# Antibody design against a LysR family regulator

The target was a LysR family transcriptional regulator from Bacillota, possibly a single domain of it.

Target sequence: MKAGYSLWIKSDDGTKVFGQGPYRLLVLVDKLGSLNKAASEMGMAYSKALNILKNAERELKIELLEREIGGVKGGGSKLTQEAKDLMEKYERFRNDAAEEIERIYEKYFA

Starting antibody Fv, numbered sequentially along each chain: VH: EVQLQQSGPELVKPGASVKISCKASGYTFTDSYMNWMKQSPEKSLEWIGEIDAENGKTTDNQKFKAKATLTVDKSSSTAYMQLKSLTSEDSAVYYCARKGYDYWGQGTSVTVSS VL: DIVLTQSPASLAVSLGQRATISCRASESVSMVGLNLLQWYQQKPGQPPKVLIYAAKALESGVPARFSGSGSGTDFSLNIHPVEEDDIAMYFCQQTLKDPVTFGGGTKLEIK

Structure prediction before any mutation:
Amino acid sequence: MKAGYSLWIKSDDGTKVFGQGPYRLLVLVDKLGSLNKAASEMGMAYSKALNILKNAERELKIELLEREIGGVKGGGSKLTQEAKDLMEKYERFRNDAAEEIERIYEKYFA
Amino acid sequence: EVQLQQSGPELVKPGASVKISCKASGYTFTDSYMNWMKQSPEKSLEWIGEIDAENGKTTDNQKFKAKATLTVDKSSSTAYMQLKSLTSEDSAVYYCARKGYDYWGQGTSVTVSS
Amino acid sequence: DIVLTQSPASLAVSLGQRATISCRASESVSMVGLNLLQWYQQKPGQPPKVLIYAAKALESGVPARFSGSGSGTDFSLNIHPVEEDDIAMYFCQQTLKDPVTFGGGTKLEIK
Repeated sequence: MKAGYSLWIKSDDGTKVFGQGPYRLLVLVDKLGSLNKAASEMGMAYSKALNILKNAERELKIELLEREIGGVKGGGSKLTQEAKDLMEKYERFRNDAAEEIERIYEKYFA
Repeated sequence: EVQLQQSGPELVKPGASVKISCKASGYTFTDSYMNWMKQSPEKSLEWIGEIDAENGKTTDNQKFKAKATLTVDKSSSTAYMQLKSLTSEDSAVYYCARKGYDYWGQGTSVTVSS
Repeated sequence: DIVLTQSPASLAVSLGQRATISCRASESVSMVGLNLLQWYQQKPGQPPKVLIYAAKALESGVPARFSGSGSGTDFSLNIHPVEEDDIAMYFCQQTLKDPVTFGGGTKLEIK
């Protein structure tokens, strides 16, 4: 048995800004080179995927995709360095949180 | 339609260098990355590295770092790979493929013979 | 480096039957529920052609008789029904960690 949970970064008003969903989307953009393919793999419309990233950009005050955001059919999408830095930081945050949550879980339920 | 057209076959002597080209068309070259692969007759494909078509920054397989140099010419939408100090172990077919690996060049055969 | 081991190395299948090709990774190629494992077909004298990306997603224009399954370290490519046009080499590829690596290949023949 182990702990289950969801992890998000939220604004002060409680709006979800960044979490595993947006993180998975960025991983797919980085590896597939296409926001269209990334959105399709996550089972969402391109416009929804773009809005998710635009919301995160607005709230975090960074750019996540380099220029040509609307990537044409056959074209590509590239992450900014800020996006890659965010992904690394989020991965560390998630990993550290998982270790602490598991320790707390074992304290109460093991 | 997306196409990647590679330069023709090369027959070279040991110790020489060769520069393979990969001309892209049908998409915005600078919006993507170009990857290079080696396929020896009895070996699987090996990834050599990747180059950002906009800024020329590379991510290299450490195995090929001393062997291969990747460059781009944005004005001609062409990626290049230079192989140096060639030996018989470098005889292979070399491919370019854009990020996502959905389009590949036709391959360039390099034969190193003494 | 993540080593990808394919089995079998060679496979002969009757027309209309099922072909199953296995790819095993030396370490997980999964990240946050994503499996960064691709399948390719390569015919003699031609470059590889992507069939499946992200373990299970069918590339545009690829017939539905190709399918991918698996997660983590164990993956399979299925071809059903096998047709004459499927005679080729098949490779898996992982893109989770640099260097990108490929499996050794599986030759499919019609018996």

Every structure and change in binding described here was predicted by computation, and none was measured.

## The heavy-chain loops

Round 1 paired heavy K99S with heavy D102Q, both in CDR-H3. Heavy Lys99 had hydrogen-bonded to the backbone of target Asp30 and rested against target Lys31, while heavy Asp102 formed a salt bridge with target Lys37. Predicted affinity was far lower, and the antibody had no reliable placement. Either lost charge could have been responsible.

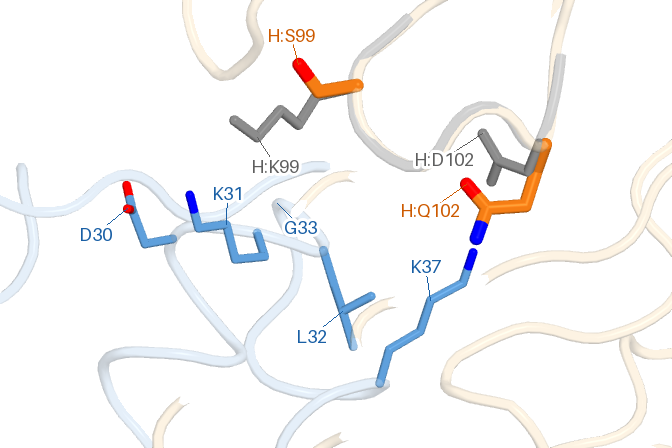
Heavy K99S and D102Q overlaid near target Asp30, Lys31 and Lys37, with old side chains gray, new ones orange and target residues blue. The close-ups each come from a single predicted structure, whose polar contacts are dashed; the discussion ignores those that don't recur across predictions.

Round 2 combined heavy R98H and D102V. In CDR-H3, Arg98 had only grazed the target's loop at Gly74 and Gly75, beside Asp102 with its salt bridge. The pair came out far behind in the prediction, again without a dependable pose. Neither replacement could be blamed separately.

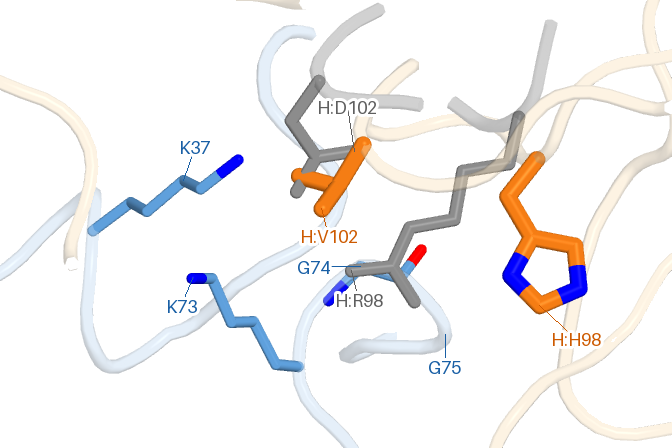
Heavy R98H and D102V near target Lys37, Gly74 and Gly75.

In round 3, heavy K99D alone changed the lysine that met target Asp30 and Lys31. Predicted affinity fell steeply, and no convincing complex formed. Aspartate cannot donate lysine's hydrogen bond and might repel target Asp30. Since the serine variant had also fared badly, a long, positive side chain probably mattered here.

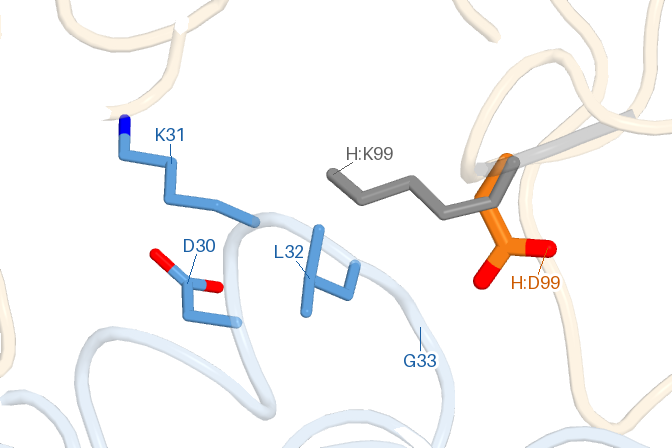
Heavy K99D overlaid near target Asp30 and Lys31.

Round 4 tried heavy K57W in CDR-H2, where the lysine had no lasting contact with the target. The prediction was essentially unchanged. Tryptophan found no steady partner either, so its extra bulk apparently went unused.

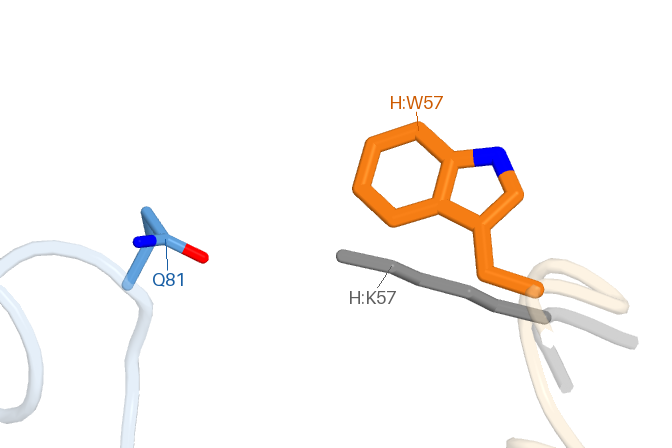
Heavy K57W near target Gln81.

Round 5 brought together heavy Y27I in CDR-H1 and heavy R98T. Both original residues had brushed target Gly74. This variant came out far behind in the prediction, its position uncertain. Such faint contacts did not explain the loss, though either residue might have supported the antibody's own loops.

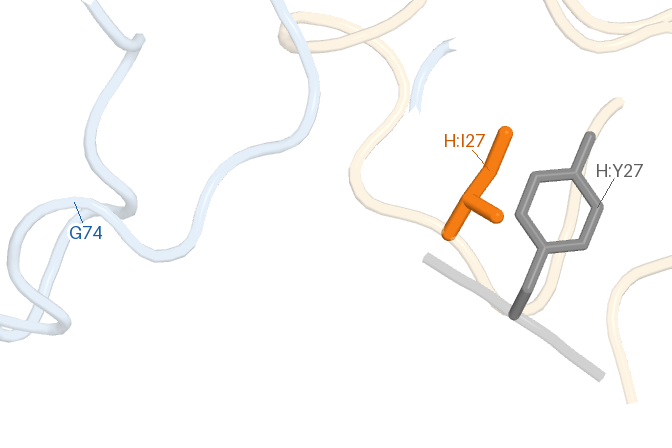
Heavy Y27I near target Gly74.

## Around target Lys78 and the Arg24 helix

Round 6 made heavy D52E in CDR-H2 and light V32Q in CDR-L1. Heavy Asp52 had formed a salt bridge with target Lys78. Light Val32 had lain against target Tyr23 and Arg24, with a backbone hydrogen bond to the latter. Predicted affinity was lower.

Glutamine kept those contacts, hydrogen-bonded to target Gln20 and reached target Arg94, while heavy Tyr33 gained a hydrogen bond to target Lys84. Glutamate kept the salt bridge but approached target Glu66. Repulsion between those acids may have outweighed the additions, although the replacements were not separated.

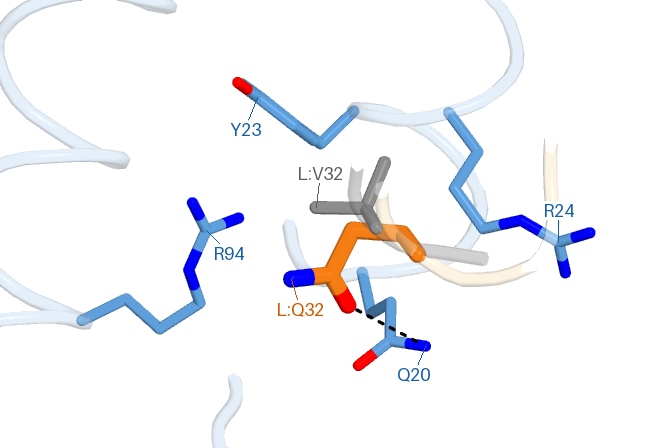
Light V32Q with target Gln20, Tyr23, Arg24 and Arg94.

Round 7 used heavy D52P alone, at the aspartate paired with target Lys78. The result was much lower predicted affinity and no trustworthy pose. Proline cannot form that salt bridge and may also have distorted the loop.

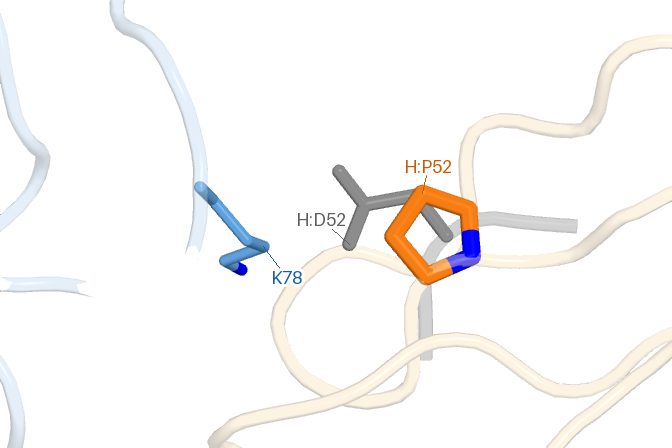
Heavy D52P near target Lys78.

Round 8 introduced light M31K and L36I in CDR-L1. Light Met31 had packed against target Val27, and light Leu36 against target Lys31. The pair came out ahead in the prediction and became the parent sequence.

The new lysine formed a salt bridge with target Glu91, and isoleucine preserved the packing on target Lys31. Heavy Tyr33 gained its bond to target Lys84, while light Thr95 lost a backbone hydrogen bond to target Lys31. The salt bridge was a plausible source of the gain, but neither replacement was tested alone.

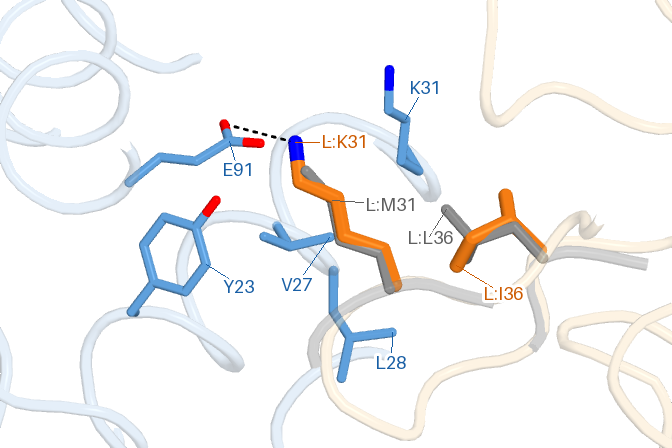
Light M31K and L36I with target Val27, Lys31 and Glu91.

## Around target Lys31, Lys37 and the glycine-rich loop

Round 9 combined light Y53R in the framework with light E59K in CDR-L2. The tyrosine had rested on target Leu32 and Lys37, and the glutamate had formed a salt bridge with that same lysine. Predicted affinity dropped, and the antibody bound in a different pose. Arginine now paired with target Glu82 and touched target Glu63, while lysine paired with target Glu66. Positive charges facing target Lys37 probably made the original site less welcoming.

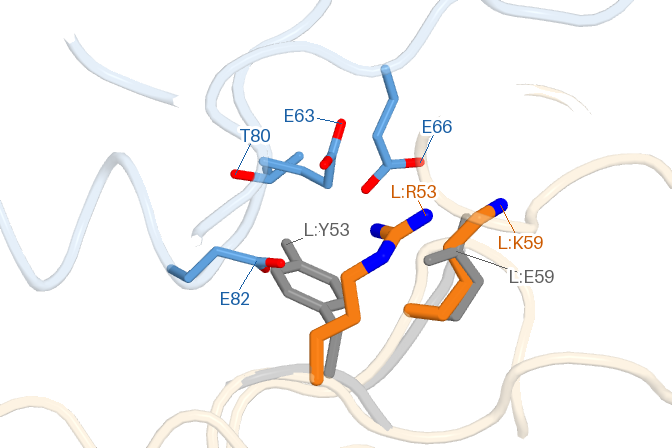
Light Y53R and E59K overlaid with target Glu63, Glu66 and Glu82.

Round 10 tested heavy R98K. In the current parent sequence, the arginine hydrogen-bonded to the backbone of target Gly74. Predicted affinity held about level, so the parent sequence stayed. Lysine made no steady target contact, suggesting that the bond was dispensable. Unlike histidine and threonine earlier, it kept a long, positive side chain, which may have mattered more.

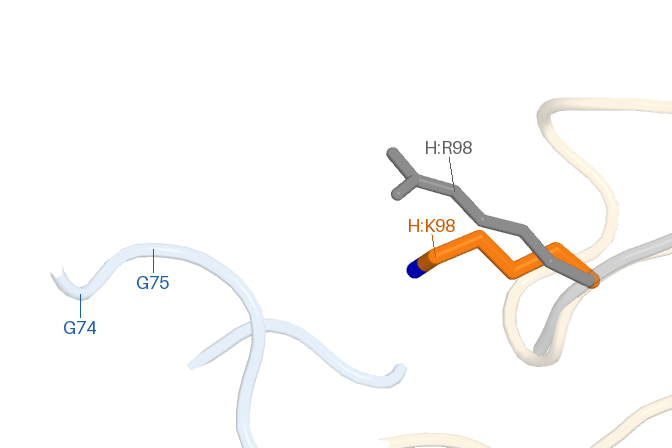
Heavy R98K near target Gly74 and Gly75.

In round 11, light T95S changed a CDR-L3 residue that only skimmed target Lys31. The variant came out roughly even in the prediction and was not kept. Serine made the same faint contact, so threonine's methyl group seemed to contribute little.

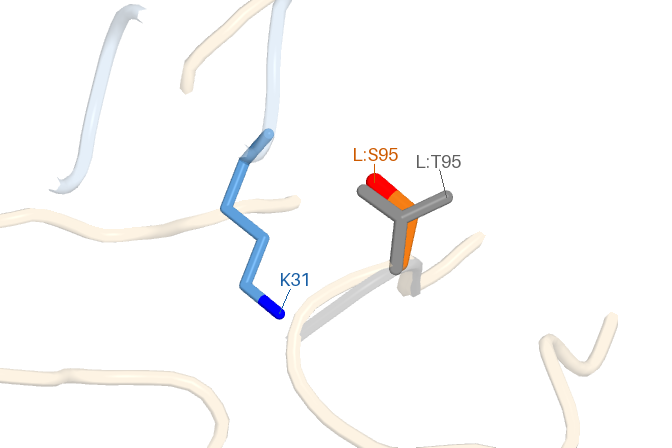
Light T95S near target Lys31.

Round 12 replaced heavy-chain glycines with G26A in CDR-H1 and G100V in CDR-H3. These had lightly touched target Gly74 and Leu32, respectively. Predicted affinity was far lower. Alanine had no steady contact, while valine pressed against target Leu32 and Gly33. Light Lys31 gained a hydrogen bond to target Tyr23, but heavy Lys99 lost its packing on target Lys31. Valine may have crowded the site, or either loop may have needed glycine's flexibility.

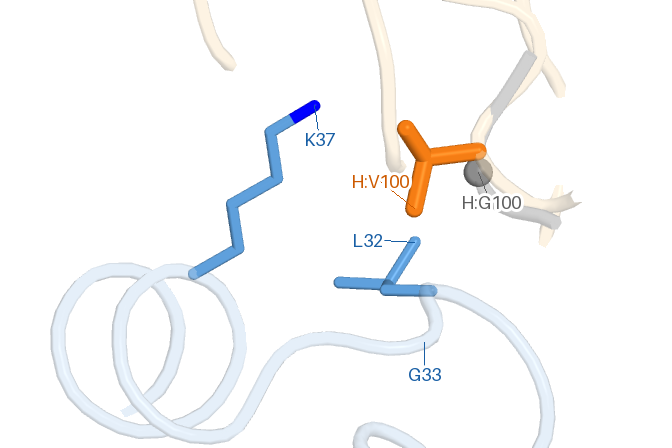
Heavy G100V with target Leu32, Gly33 and Lys37.

## From target Glu41 to Arg67

Round 13 made light A57Q in CDR-L2, where alanine had scarcely reached target Glu41. Predicted affinity was higher, and this became the parent sequence. Glutamine both packed against that glutamate and hydrogen-bonded to it. Its longer, polar side chain probably filled the gap well enough to offset the loss of heavy Thr30's backbone bond to target Lys78 and heavy Lys99's packing on target Lys31.

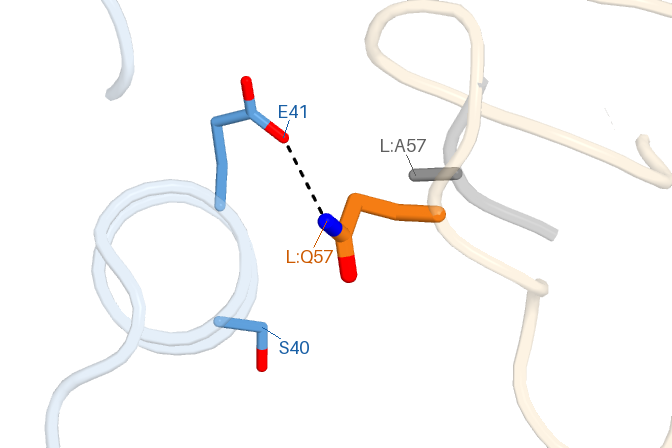
Light A57Q with target Ser40 and Glu41.

Round 14 paired light L34Q in CDR-L1 with light Y53E. Leucine had nestled against target Arg24, Val27 and Leu28, and tyrosine against target Leu32 and Lys37. The variant came out well behind in the prediction, with no settled placement. Both replacements put more polar groups against largely nonpolar surfaces, a likely cost whose shares remained unknown.

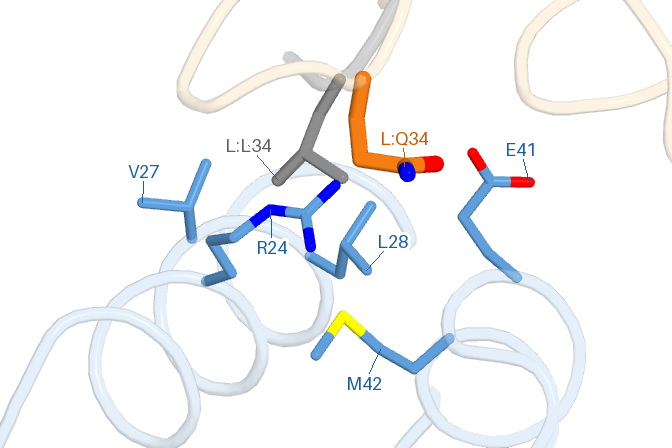
Light L34Q overlaid near target Arg24, Val27 and Leu28.

Round 15 combined heavy D31T in CDR-H1 with light T95I. The aspartate had packed against target Arg67 and formed a salt bridge with it, while light Thr95 just brushed target Lys31. This pair came out ahead in the prediction and was kept.

Heavy Thr31 packed on target Glu68, and light Ile95 still hardly touched target Lys31. The heavy Thr30 and Lys99 contacts lost in round 13 returned. Removing an acid near target Glu68 might have helped the loop settle, but the credit could not be divided.

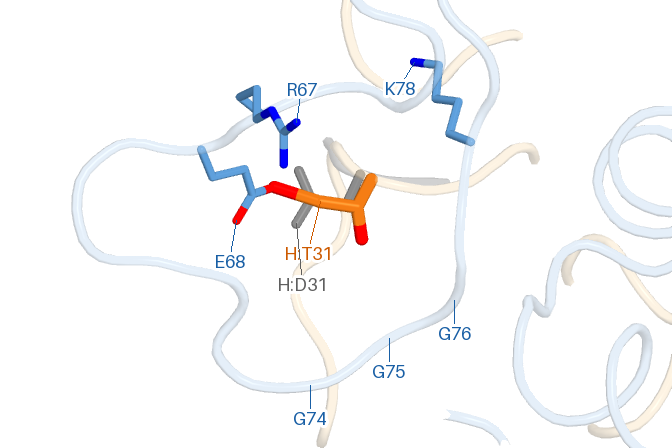
Heavy D31T with target Arg67, Glu68 and Lys78.

## What this target wants from a binder

The best design carried heavy D31T and light M31K, L36I, A57Q and T95I. Its predicted affinity was far higher than at the start, and its modelled interface was confident.

Final sequence: VH: EVQLQQSGPELVKPGASVKISCKASGYTFTTSYMNWMKQSPEKSLEWIGEIDAENGKTTDNQKFKAKATLTVDKSSSTAYMQLKSLTSEDSAVYYCARKGYDYWGQGTSVTVSS VL: DIVLTQSPASLAVSLGQRATISCRASESVSKVGLNILQWYQQKPGQPPKVLIYAAKQLESGVPARFSGSGSGTDFSLNIHPVEEDDIAMYFCQQILKDPVTFGGGTKLEIK

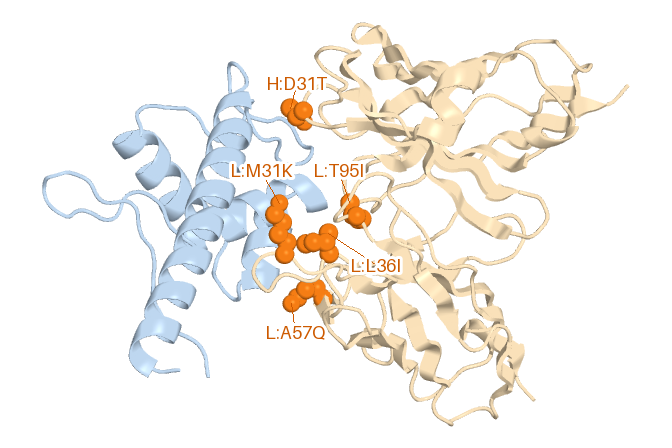
The final complex, with the target pale blue, the antibody pale orange and changed side chains as orange spheres.

On the heavy chain, the predictions favored lysine at 99 for target Asp30 and Lys31, and a short acid at 52 for target Lys78, supported by heavy Thr30 and Tyr33. Threonine fitted at heavy 31, and either arginine or lysine at heavy 98.

On the light chain, they favored nonpolar side chains at 32, 34 and 36 along the target helix from Tyr23 to Lys31, with tyrosine at 53 over target Leu32. Polar partners completed the interface: lysine at light 31 for target Glu91, glutamine at light 57 for target Glu41, and glutamate at light 59 for target Lys37.

The predictions argued against an acid at heavy 99 or proline at heavy 52. On evidence from paired replacements only, they also discouraged positive charges facing target Lys37, polar replacements at light 34 and 53, a longer acid at heavy 52, and changing heavy Gly26, Tyr27, Gly100 or Asp102. Added contacts paid off only in designs that preserved the pose and most of its existing partnerships.